Interviewer: The target is a TNase-like domain-containing protein from a Halieaceae bacterium, possibly just one domain: MGRLLLFTLLLCTLGANAQTVQDGDSIIRGDGVRVRLYGIDAPEKDQPYGREARRVLKQYMPLVAKMKEYDEDRYGRLVVELFTEDNKSINAAMICSGAAWWYEYYAPDRPQFKQCQEDAQRSKRGLWAEEDVVAPWEWRRR

The starting binder is a nanobody, numbered sequentially along its chain: EVQLVESGGGVVQPGGSLRLSCVASRIISGAPFMAWYRQTPGNQRDWLATIFPHDYTLYADSVKGRFTVSRDNAKNTVYLQMNSLRPEDTALYYCRDLLKKYWGQGTLVTVSS

Here is the predicted structure of the unmutated complex.
Amino acid sequence: MGRLLLFTLLLCTLGANAQTVQDGDSIIRGDGVRVRLYGIDAPEKDQPYGREARRVLKQYMPLVAKMKEYDEDRYGRLVVELFTEDNKSINAAMICSGAAWWYEYYAPDRPQFKQCQEDAQRSKRGLWAEEDVVAPWEWRRR
Amino acid sequence: EVQLVESGGGVVQPGGSLRLSCVASRIISGAPFMAWYRQTPGNQRDWLATIFPHDYTLYADSVKGRFTVSRDNAKNTVYLQMNSLRPEDTALYYCRDLLKKYWGQGTLVTVSS
């Protein structure tokens, strides 16, 4: 516990070290570990709002103070939920800001993520202000 | 030298309302992540609310439905509208820039009959 808390504090201190946001749901850490955000799916780079979704995640990265690890996915990425020092989910904030979809298939029992998506849709936030909204998993089939 | 300035605190009766303001200096202009906290003597600062990009907001259960955070980016100002105030809301209220880790000086809210 104490050594993990020290690493968490060092991560906050090392937050100025290079972490590369790949897109709205993927990060490469400074140690080279590929990271995928649990339960969300952001627009693809070539999809409407894709570049903006990446920018939104990049804005959130300095707030990361804690991380919950899930299993690796089939591509060897570390699947995580990221949190602020006030224990607020950044994964949820990506959905609530309209920067990502709730990926119900992988996170079916996350009422916060569902509520975030419904709220973002109702308020026409982010990607939900676009004319013809297409889910990223549907976009990838085109 | 102060980067954030809170104002709008004062004495108010139970059930009353106040609107706090937090004005950011030009060096933190466009601060997308702002939060409000409060502190009573002898206690740690309690998180109350955060405003994220695209005006996504979160609230602590103790203030949900009574307090509303908002911003005016043209004025570099974040607001905390406090309604239905109670004696237990008496505290020193702080805003914080979560990216720059700046704290304001605080503004005192006293709720008393």

Where do they meet?

Designer: On a patch of target helices and loops. Binder F33, F52, P53 and L99 cover target Q59, Y60, P62 and L63, while binder Y56 rests on A93 and C96. The binder's Y37, W47, L58 and R96 meet the target's charged E85, D86 and K88. All structures and outcomes here come from computation, not laboratory measurement.

Interviewer: What does F52W do in CDR2?

Designer: It ranks worse. Binder F52 lies against target Y60, and with the larger ring the complex cannot be placed reliably, leaving the cause unclear. The starting design remains the incumbent, the best so far.

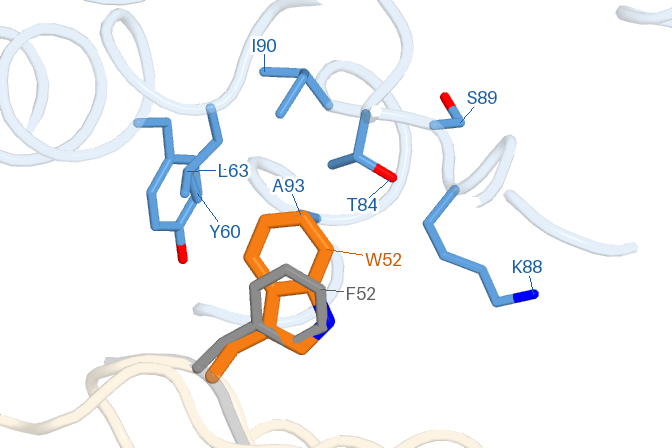
F52W near target Y60, L63, I90 and A93, with the old side chain gray, the new one orange and target residues blue. The close-ups each come from a single predicted structure, whose polar contacts are dashed; only those that persist from model to model count as bonds in the text.

Interviewer: Suppose that is paired with a CDR1 change, as F33I/F52W?

Designer: That is a predicted loss. The original phenylalanines together cover target Q59, Y60 and L63, and their replacements yield no dependable model.

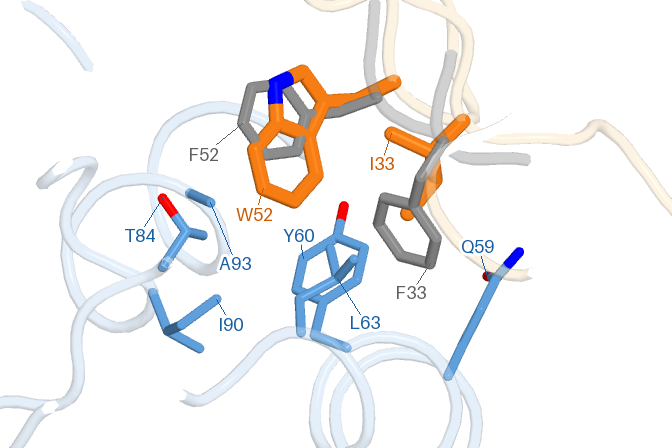
F33I/F52W beside target Q59, Y60, L63 and I90.

Interviewer: And the reverse arrangement, F33W/F52I?

Designer: It ranks far worse. Both rings touching target Y60 are replaced and the pose becomes uncertain, so neither change can be blamed individually.

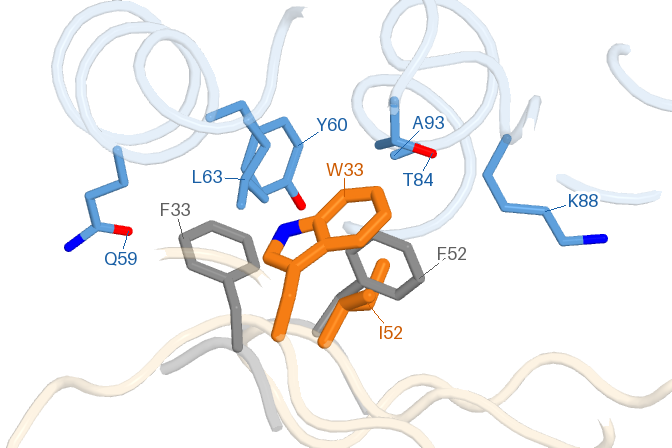
F33W/F52I beside target Q59, Y60 and L63.

Interviewer: What about Y56D in CDR2?

Designer: It is expected to hurt. Binder Y56 covers target A93 and C96. The new pose is unresolved, but a short, charged aspartate is plausibly a poor cover for those nonpolar residues.

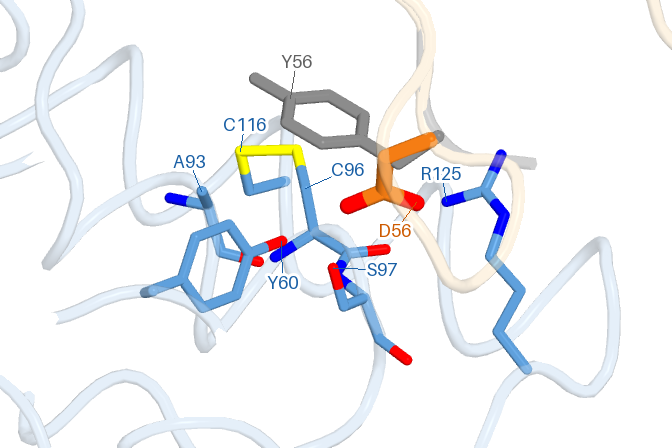
Y56D, laid onto the earlier design's pose, near target A93, C96 and R125.

Interviewer: How does L58E fare, also in CDR2?

Designer: This candidate ranks worse. Binder L58 leans on target K88. Glutamate could in principle pair with that lysine, but no trustworthy pose emerges to show it.

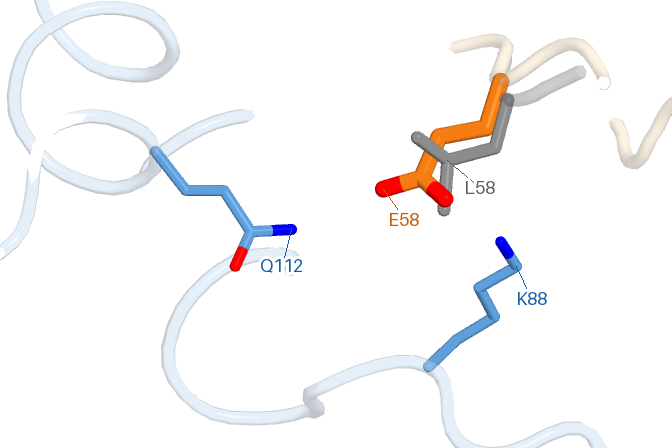
L58E near target K88 and Q112.

Interviewer: And F52G?

Designer: It is predicted to diminish binding. Glycine removes the ring that meets target Y60 and loosens the backbone. Either could matter, but the model is too uncertain to say.

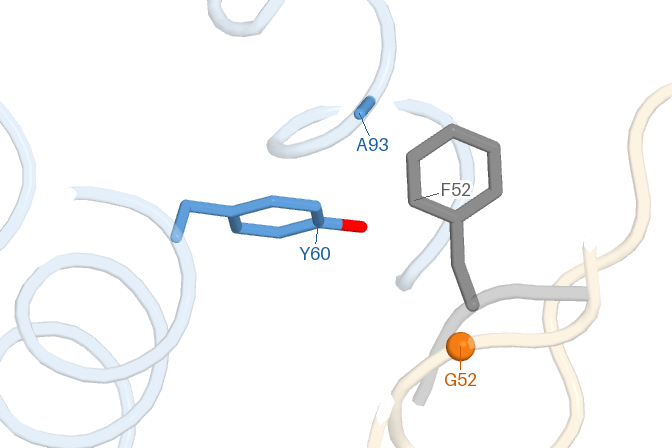
F52G near target Y60 and A93.

Interviewer: What happens with L58D?

Designer: It is a predicted gain, and becomes the incumbent. Leucine's simple contact with target K88 turns into a salt bridge. Since glutamate has the same charge and loses, I infer that aspartate's shorter reach matters too.

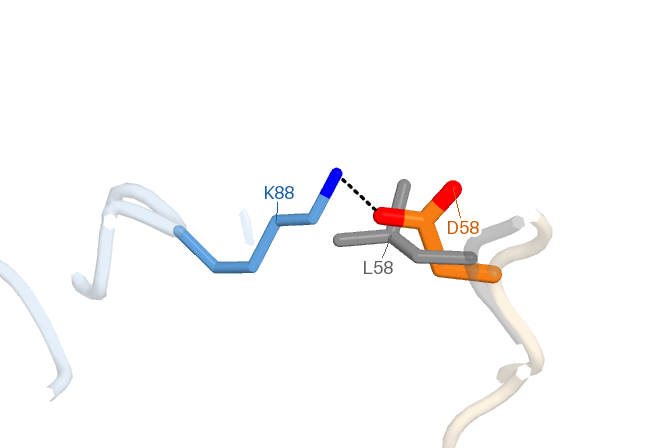
L58D beside target K88.

Interviewer: With D58 in place, what does F33L do?

Designer: It ranks far worse. Binder F33 spans target Q59, Y60 and L63, and leucine gives no reliable pose. Being hydrophobic is apparently not enough here.

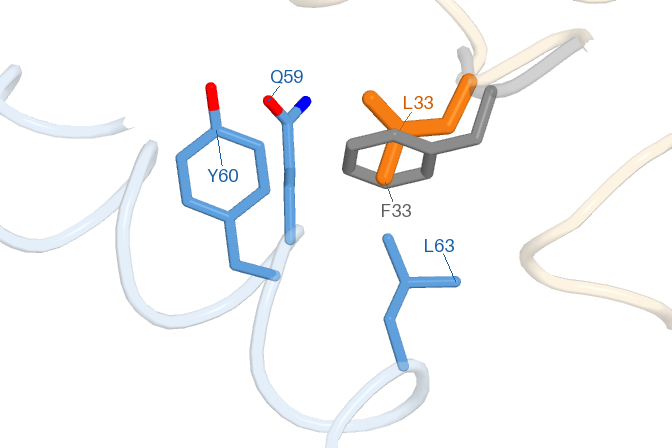
F33L beside target Q59, Y60 and L63.

Interviewer: How about Y56L?

Designer: That brings a large predicted loss. In the incumbent, binder Y56 touches target R125 as well as A93 and C96. The leucine complex is unresolved, but with aspartate also losing, the tyrosine's broad ring may be what suits this surface.

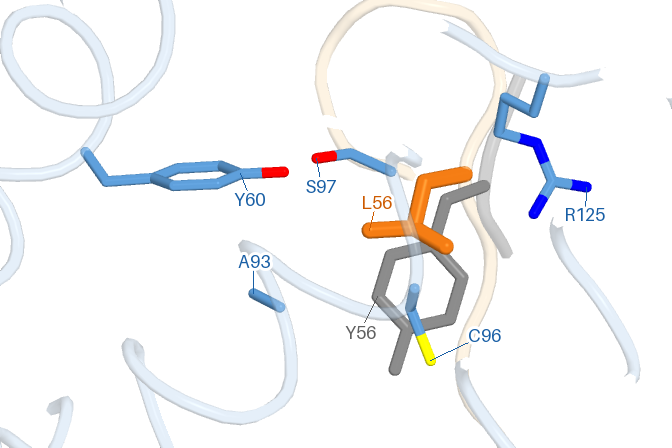
Y56L near target A93, C96 and R125.

Interviewer: What does F33N give?

Designer: It is expected to hurt badly, and its placement is uncertain. A small polar amide probably makes a poor substitute for a ring against target Y60 and L63.

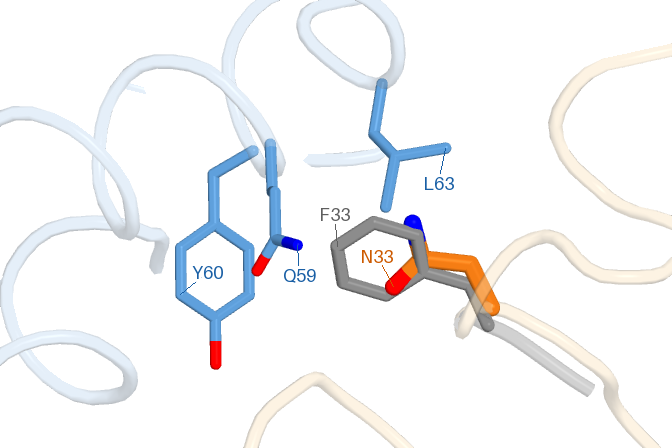
F33N beside target Q59, Y60 and L63.

Interviewer: And F33Y?

Designer: It ranks worse. Tyrosine keeps the contact with target L63 but loses Q59 and Y60, while binder H54 picks up target V56. The added hydroxyl seems to shift how the ring sits.

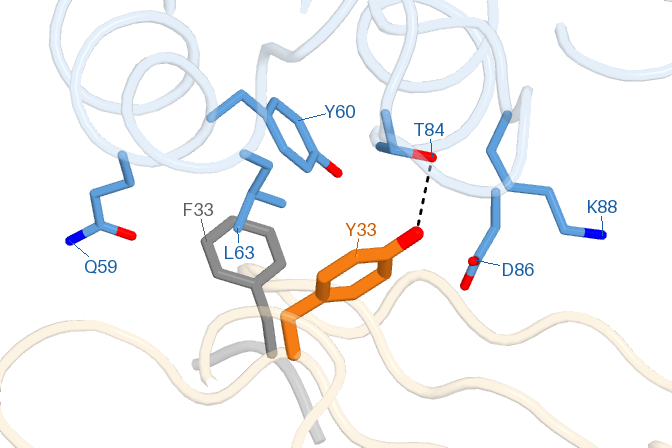
F33Y among target Q59, Y60, L63 and D86.

Interviewer: What about H54K in CDR2?

Designer: It ranks about level, so the incumbent stays. Histidine only grazes target Y49, V56, S97 and R125, whereas lysine lies against R125 and forms a salt bridge with E52. Perhaps the costs of shedding water and pinning a flexible side chain offset that bridge.

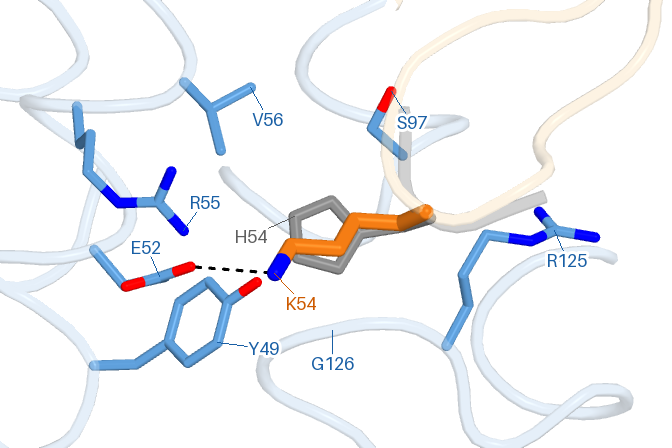
H54K near target E52, V56, S97 and R125.

Interviewer: What does F33I/F52W do on the current incumbent?

Designer: Here it is predicted to boost binding, and both changes are carried forward. Binder I33 keeps target Y60 and L63 but gives up Q59, while W52 extends beyond Y60 to L63, I90 and A93. Target Q59 gains a hydrogen bond from the binder's A31 backbone and a contact with L99, though binder K101 loses a salt bridge with target E85.

The smaller residue may leave room for the larger, but neither can be credited alone. The same pair loses with L58, so its value appears to depend on D58.

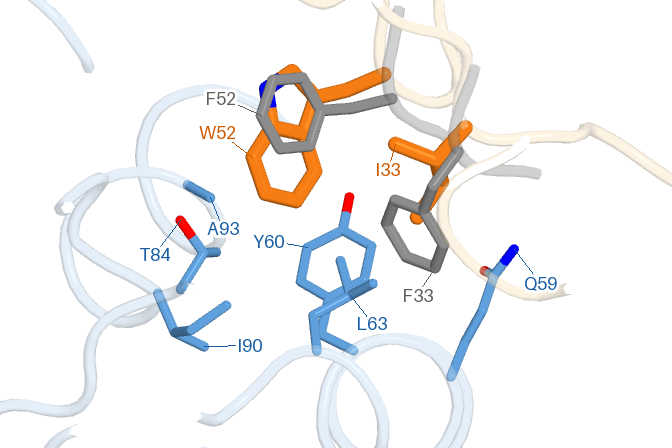
F33I/F52W beside target Y60, L63, I90 and A93.

Interviewer: How does Y56R fare?

Designer: It ranks far worse, without a dependable pose. Arginine removes the ring from target A93, C96 and R125, and could bring a positive charge close to R125. Like the other replacements here, it suggests that the ring matters.

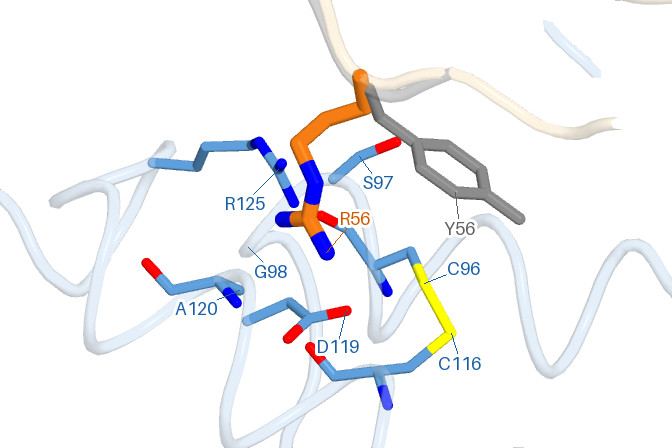
Y56R, laid onto the earlier design's pose, near target C96, D119 and R125.

Interviewer: And P53L in CDR2?

Designer: It gives a large predicted gain and becomes the incumbent. Proline touches only target Y60. Leucine also reaches V56 and Q59, and makes a backbone hydrogen bond to Y60, plausibly using the amide hydrogen that proline lacks. Binder W52 adds target K88, and H54 hydrogen-bonds to the backbone of target S97, while binder A31 and L99 lose their contacts with Q59.

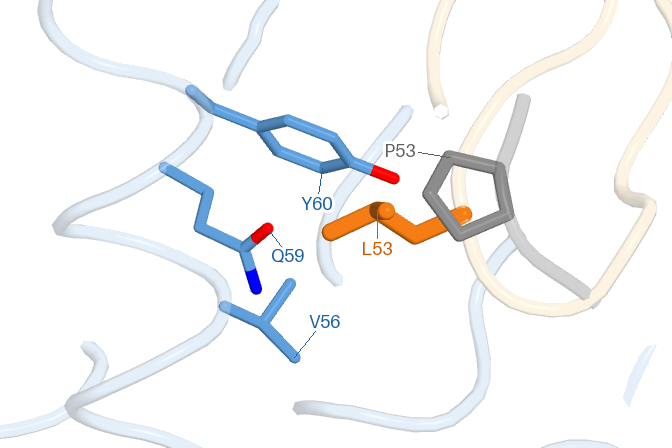
P53L beside target V56, Q59 and Y60.

Interviewer: Which design is best overall?

Designer: The one carrying F33I/F52W/P53L/L58D, which ranks far better than the start and has a confidently predicted interface: EVQLVESGGGVVQPGGSLRLSCVASRIISGAPIMAWYRQTPGNQRDWLATIWLHDYTDYADSVKGRFTVSRDNAKNTVYLQMNSLRPEDTALYYCRDLLKKYWGQGTLVTVSS

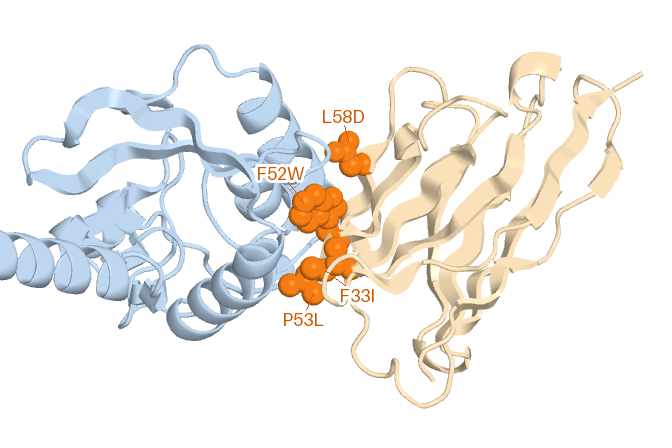
The whole final complex, target pale blue and binder pale orange, with side chains that differ from the start as orange spheres.

Interviewer: So what does this target want from a binder?

Designer: The predictions favor close nonpolar cover around target Y60 and L63: binder I33 paired with a broad W52, and L53 contributing both side chain and backbone. They favor tyrosine at 56 over target A93, C96 and R125, and a short acid at 58 facing K88. Binder Y37 and W47 by target D86, R96 by E85, and L99 by P62 and L63 complete the interface, though their importance is untested.

They disfavor aspartate, leucine or arginine at 56, glutamate at 58, glycine at 52, and the F33W/F52I pair. Leucine, asparagine and tyrosine at 33 all lose alongside F52, and an extra salt bridge from 54 brings no predicted benefit. Positions 33, 52 and 58 are best judged together, since the I33/W52 pair is favored only with D58 in place.